Researcher: The target is an isochorismatase hydrolase from Alphaproteobacteria: MSFATPSLIDAARSVLIVVDIQERLCPVMTDPRGVLFNGARLVRGARRLGVPVVVTEQYPKGLGPTMHDILSELGDGASSAVIEKTHFSAAAEPLVRQHLESLGRRQAVICGIEAHVCVTQTAIDLRAAGWEVFVVSDACSSRRPESLTAALTRFPAAGVVPVITEMVLFEWLADKNNDGFKDIMSLVR

The starting minibinder is: MDKEALKKLKENPDLLNNVLYGVAAGVEFSDDDLYYIATDISDDPEEIEAIAKVLRELIEEFKQ

The predicted pose of the binder on its target:
């Protein structure tokens, strides 16, 4: 299988997928504040620039709802953006897959937890399904730092592109003439 | 271990698997948490208590 040459991230072609940043999981990760800070900035930037946001929750009855830092950035759309799953791969969950397909987008920008479990499996499944896939490394975490490192090391061989939050926000923005320029500049400082 | 409660849990493998995933990730479940989780698969308070107890036993076996 040959991989297409990766493109820049395009606000008109991408969807932000926020994986399992939940109240019982996030506090036991290596860098919970980093995931929350960058995840919230990605959601705010996505909404400002017209990028759809899909949020997954792994069994929230047991693992808690999505962290408030993320939910507050979704505003009135929170209830429709959040989809429960029991598969580790979000792409394997029928409701998530159906929703993603309905958006008509082919670039997946992924953040969340755990980097080496749900994020990795989602990223690889979407890549195999023909998506361009970008994983936002500074908006992902795992319980142990070596697990995050292993996930990031694996991604290039699978055709999955590791990026950081600032790269995503600038690529979505594209140039300084975008109406969102000042708002995005406030997220990156 | 209550055999009927265990049967109900085995009939709901997504619930059990996700509880164990949480434990592996480092989540600590209180007895109240397990009671609440058990309401997913029963409305009967006595059955809920039995399921929650079996969940606790399975968690302890998993941690060994």

Where do they meet?

Modeller: The binder's second and third helices and their connecting loop cover the target's Gln58, Tyr59, Lys61, Gly62 and Leu63, along with Arg24, Leu25, Thr86, Phe88 and Arg143. All structures and binding changes here are computed, not measured, and reflect how a structure prediction model rates each variant's interface.

Researcher: What do Asn18→Asp, Val27→Ile and Tyr36→Trp do together?

Modeller: They are predicted to be severely damaging. In the parent, Asn18 hydrogen-bonds to the target's Gln58, while Val27 and Tyr36 rest against its Arg24 and Lys61. Added charge or bulk could disturb these contacts, but the mutant has no reliable placement, and no one replacement can be blamed.

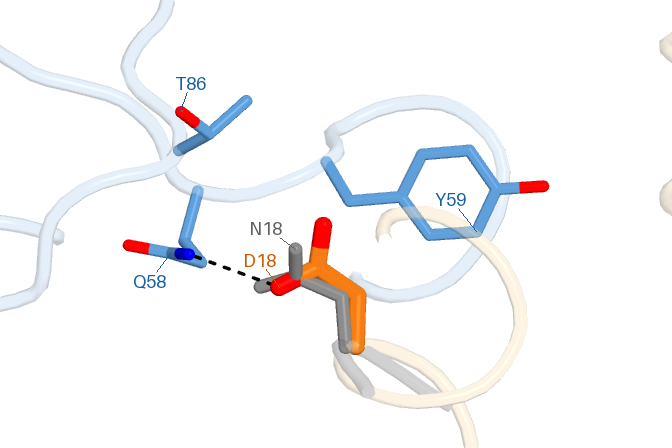
Asn18→Asp near the target's Gln58, Tyr59 and Thr86, with the old side chain gray, the new one orange and target residues blue. Here and below, any dashes link polar atoms that lie close in one sampled model; a bond that most other predictions lack is treated as absent in the text.

Researcher: And Gly26→Tyr, in the loop?

Modeller: Predicted binding is essentially unchanged. The ring packs against the target's Val28 and Arg143, which glycine only grazes. The binder's Tyr21 gains a hydrogen bond to target Glu114, but its Ala25 loses one to Arg143, so gains and losses may cancel. The parent stays.

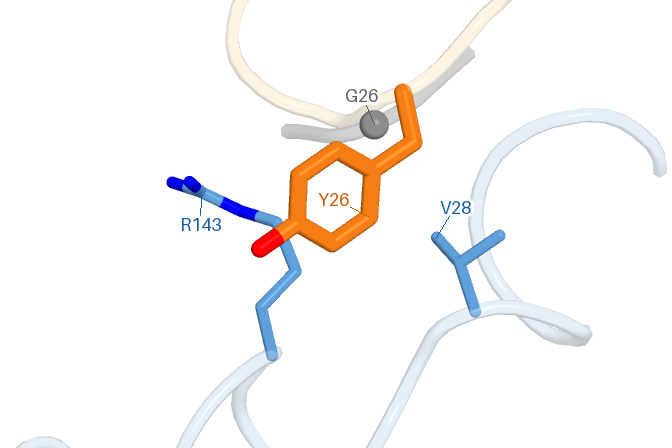
Gly26→Tyr beside the target's Val28 and Arg143.

Researcher: What about Ile37→Thr, in the third helix?

Modeller: Predicted binding is far weaker. Isoleucine lies against the target's Tyr59 and Gly62, and with threonine no convincing complex forms. A smaller, more polar side chain probably covers that patch poorly.

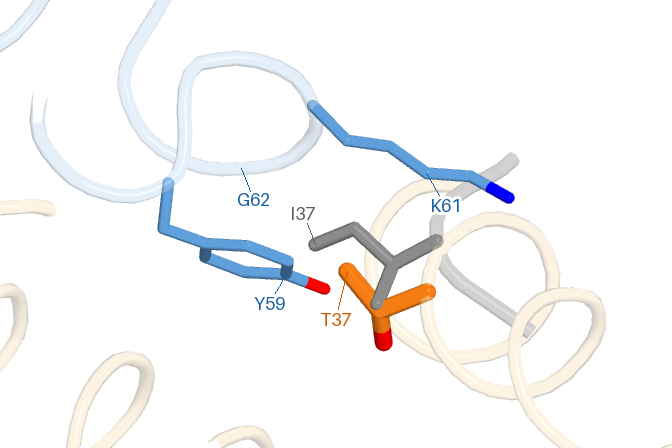
Ile37→Thr by the target's Tyr59, Lys61 and Gly62.

Researcher: Does the charge reversal Glu28→Lys matter?

Modeller: It is predicted to be tolerated, with no real gain, so glutamate stays. This loop residue hydrogen-bonds to the target's Arg24 through its backbone, which lysine does equally well.

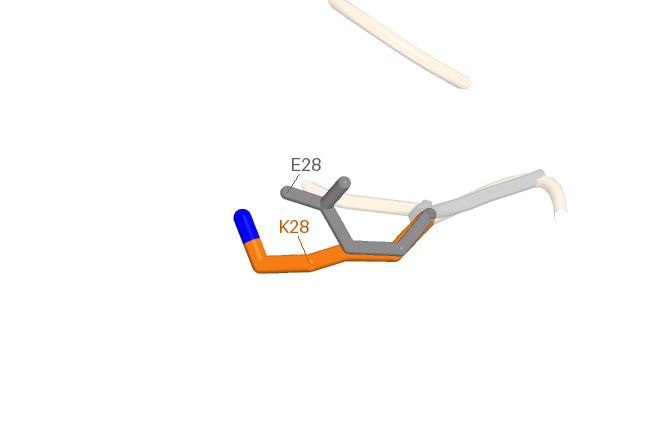
Glu28→Lys, with no target residue near enough to draw.

Researcher: And next door, Val27→Glu?

Modeller: That replacement is predicted to be very damaging. Valine packs against the target's Arg24, and although glutamate could in principle pair with arginine, the binder finds no dependable position. Compact, nonpolar packing seems to matter more here than opposite charge.

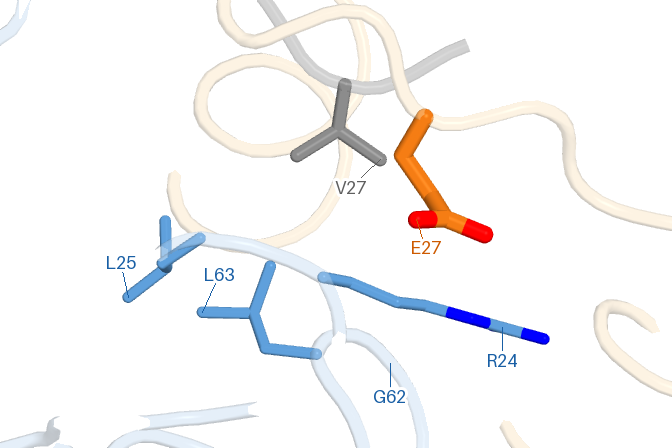
Val27→Glu among the target's Arg24, Leu25, Gly62 and Leu63.

Researcher: How do Gly22→Asn, Val27→Thr and Thr39→Val fare?

Modeller: Predicted binding is much weaker, and the docking becomes uncertain. Asparagine adds bulk where glycine skims the target's Leu63, threonine brings polarity to the Arg24 contact, and valine lacks the hydroxyl with which Thr39 bonds to the target's Lys61. Any of these could contribute.

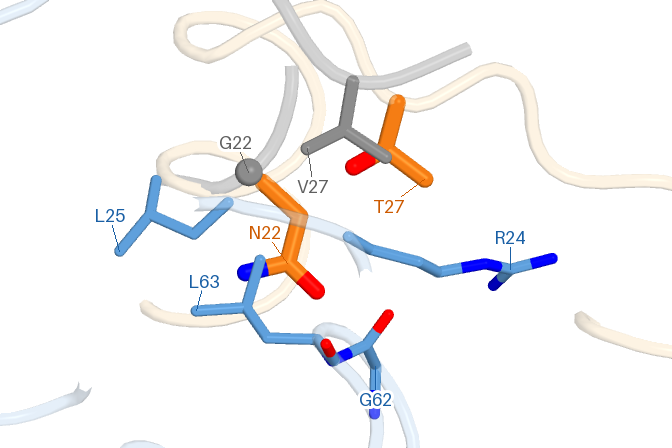
Val27→Thr and Gly22→Asn near the target's Arg24, Leu25, Gly62 and Leu63.

Researcher: What of Glu28→Gln, Phe29→Ala and Ile37→Asp?

Modeller: The combination is predicted to be highly damaging, leaving no trustworthy arrangement. Aspartate puts charge against the target's Tyr59 and Gly62, making it a plausible cause given the threonine result. But alanine also removes a ring that brushes the target's Gly62 and Leu63. Glutamine is less suspect, since position 28 binds through its backbone.

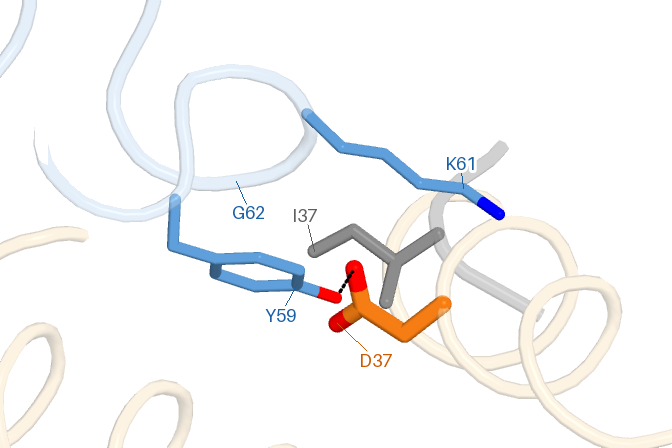
Ile37→Asp facing the target's Tyr59, Lys61 and Gly62.

Researcher: Take Tyr21→Arg, in the second helix.

Modeller: Predicted binding is drastically weaker. Tyrosine nestles among the target's Leu25, Gln58, Leu63 and Phe88. This largely hydrophobic pocket presumably suits a ring better than a flexible, charged chain, and the mutant has no settled binding mode.

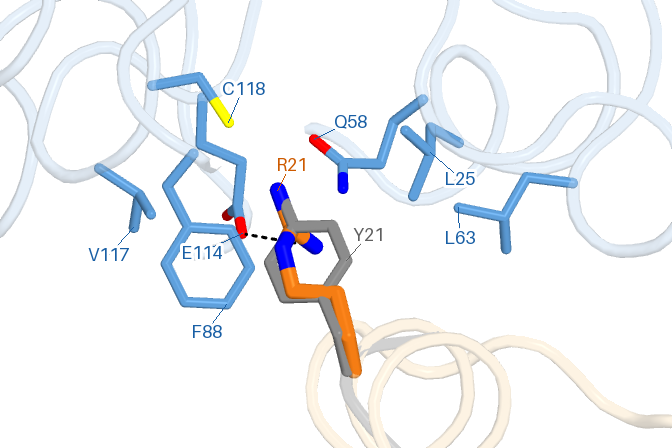
Tyr21→Arg amid the target's Leu25, Gln58, Leu63, Phe88 and Glu114.

Researcher: And Asp40→Lys?

Modeller: It is predicted to be strongly damaging. Aspartate hydrogen-bonds to the target's Tyr59 and lies against Lys61. Lysine would probably lose that bond and bring like charges together, though the modelled complex is too uncertain to show it.

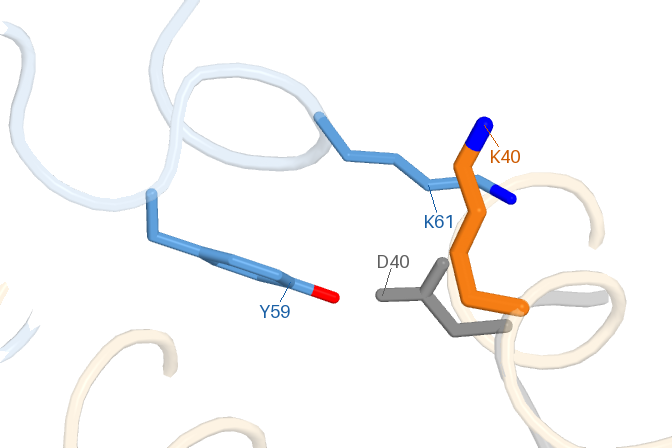
Asp40→Lys, overlaid on the parent's pose, beside the target's Tyr59 and Lys61.

Researcher: What happens with Ile59→Val, in the binder's fourth helix?

Modeller: The replacement is predicted to be tolerated, leaving binding about the same. Neither side chain makes lasting contact with the target, and the parent is kept.

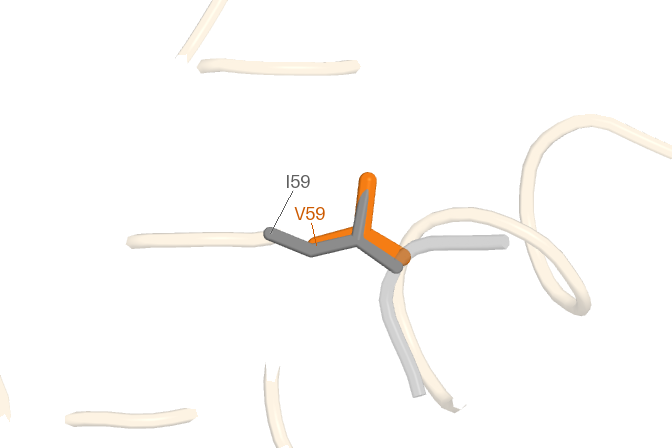
Ile59→Val, with no target residue within drawing range.

Researcher: How about Leu15→Ala, Gly22→Asn and Ile37→Val?

Modeller: Far weaker binding is predicted, without a credible fit. Leu15 and Ile37 both press on the target's Tyr59, so shortening them may leave its ring poorly covered. Asparagine could also crowd the target's Leu63, and these effects cannot be separated.

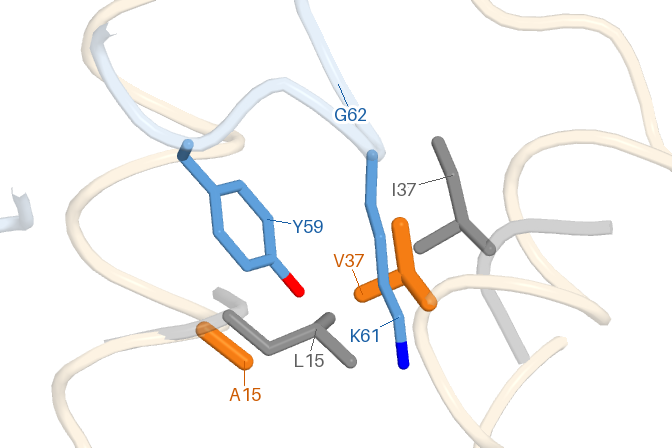
Ile37→Val and Leu15→Ala around the target's Tyr59, Lys61 and Gly62.

Researcher: And Asp14→Asn, Ala24→Ser and Phe29→Tyr?

Modeller: These are predicted to be advantageous, and the mutant becomes the parent. Asn14 hydrogen-bonds to the target's Thr86, where aspartate only packed. Tyr29 sits more closely against the target's Arg24 and Gly62, and its added hydroxyl can account for a new bond to the Gly62 backbone. Ser24 keeps alanine's backbone bond to target Arg143. Elsewhere, the binder's Asn18 bonds to the Thr86 backbone and Tyr21 to Glu114, while Ala25 loses its Arg143 bond. The extra hydrogen bonding may explain the gain, but the credit belongs to the set.

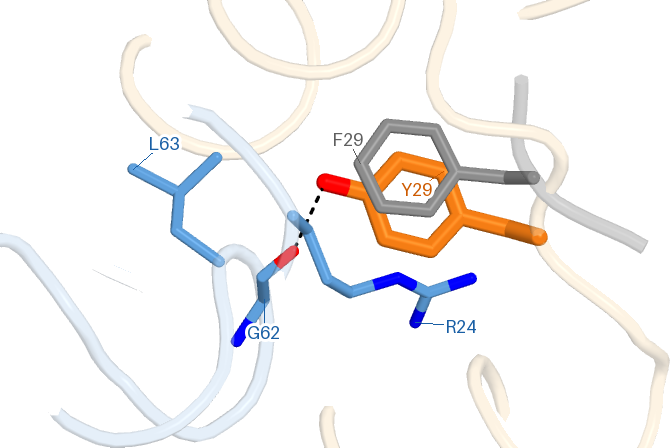
Phe29→Tyr beside the target's Arg24, Gly62 and Leu63.

Researcher: From there, what do Ala25→Lys, Glu28→Ala and Tyr36→Leu do?

Modeller: Predicted binding is weaker, so the parent stands. Lys25 forms a salt bridge with the target's Glu114 but also comes close to the positive Arg143, where alanine simply packed. Repulsion may outweigh the bridge. Ala28 retains the backbone bond to target Arg24, and Leu36 still touches target Lys61, though losing the ring could also cost something.

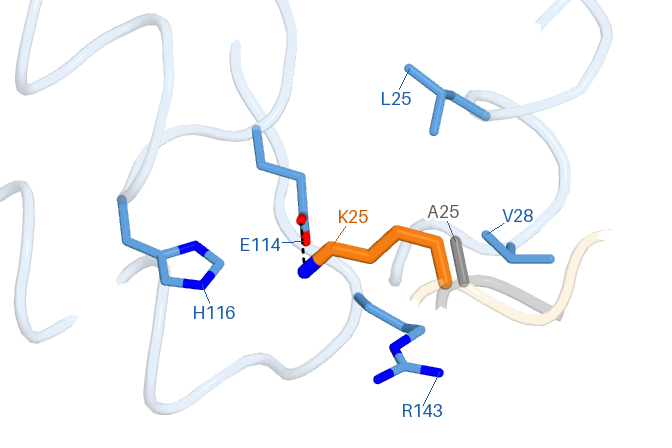
Ala25→Lys near the target's Leu25, Glu114 and Arg143.

Researcher: What about Asn14→Lys, Tyr21→Trp and Thr39→Ile?

Modeller: Together they are predicted to be severely damaging, with no well-defined complex. The parent's residues hydrogen-bond to the target's Thr86, Glu114 and Lys61, respectively, and all those bonds are put at risk. Tryptophan may also be too large for the pocket, but its effect is not isolated.

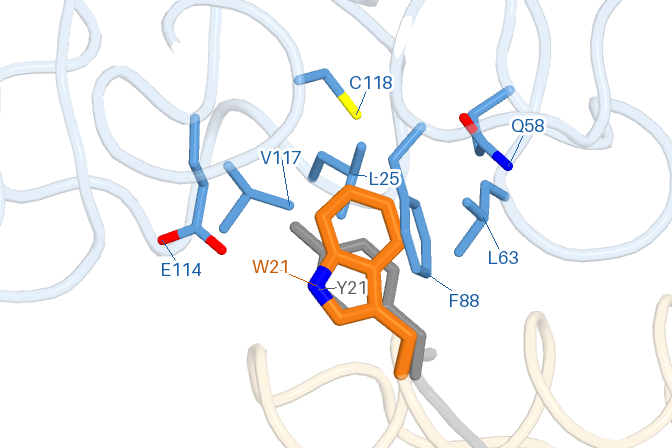
Tyr21→Trp among the target's Leu25, Leu63, Phe88 and Glu114.

Researcher: And Asn18→Ser?

Modeller: Predicted binding is stronger, making this the new parent. Serine keeps the hydrogen bond to the target's Gln58 and the contact with Tyr59, while giving up packing on Gln58 and the bond to Thr86's backbone. The binder's Val19 now reaches Tyr59 too, suggesting that the shorter side chain lets the helix settle against that ring.

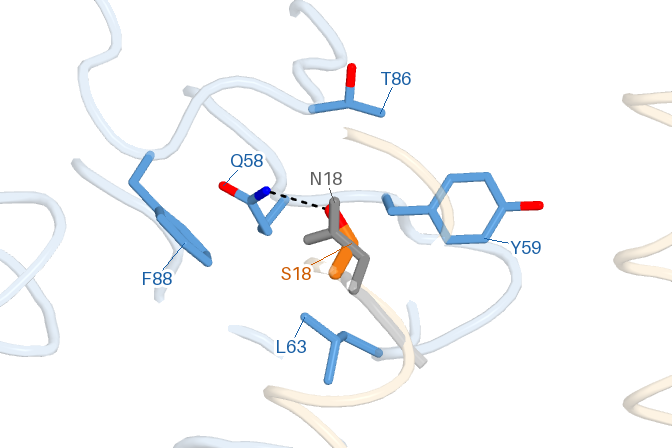
Asn18→Ser by the target's Gln58, Tyr59 and Thr86.

Researcher: How do Leu15→Pro, Ala25→Leu and Tyr29→Arg turn out?

Modeller: They are predicted to be very damaging, and the binder's placement becomes unclear. Proline could distort the helix at the target's Tyr59, leucine could crowd its Arg143, and arginine replaces the ring lying on its Gly62. Which matters most is unresolved.

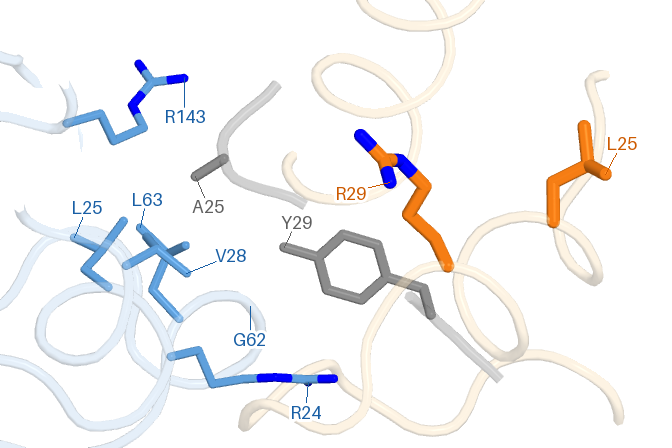
Tyr29→Arg and Ala25→Leu, superimposed on the parent's pose, near the target's Arg24, Gly62 and Arg143.

Researcher: Which design is best overall?

Modeller: The one carrying Asp14→Asn, Asn18→Ser, Ala24→Ser and Phe29→Tyr, whose predicted binding is far stronger than the starting design's, with a confidently modelled interface: MDKEALKKLKENPNLLNSVLYGVSAGVEYSDDDLYYIATDISDDPEEIEAIAKVLRELIEEFKQ

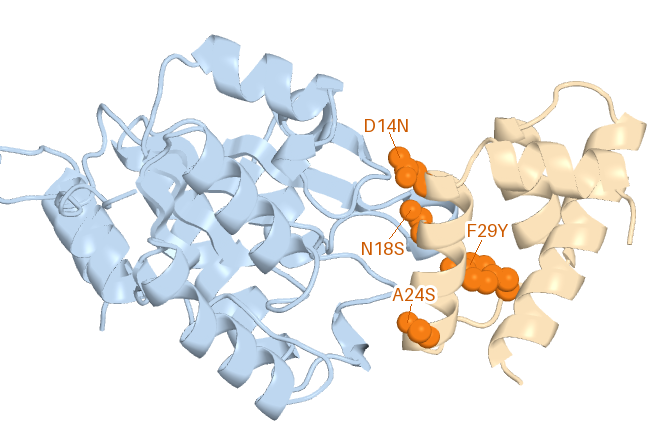
The final complex, with the target pale blue, the binder pale orange and side chains changed from the start as orange spheres.

Researcher: So what does this target want from a binder?

Modeller: The predictions favor nonpolar cover for the target's Tyr59, from Leu15, Val19 and Ile37, with a small hydrogen-bonding residue at binder position 18 reaching Gln58. They favor tyrosine at 21 in the target's Leu25, Leu63 and Phe88 pocket, valine at 27 against its Arg24, and aspartate at 40 pairing with its Lys61. Binder Asp33, Tyr36 and Thr39 complete the contacts with those basic residues. Asn14, Ser24 and Tyr29 are favored as a group, while positions 26, 28 and 59 accept the single replacements tried.

The clearest things to avoid are arginine at 21, glutamate at 27, a small polar residue at 37 and positive charge at 40. More tentatively, the predictions favor keeping binder positions 22 and 25 small.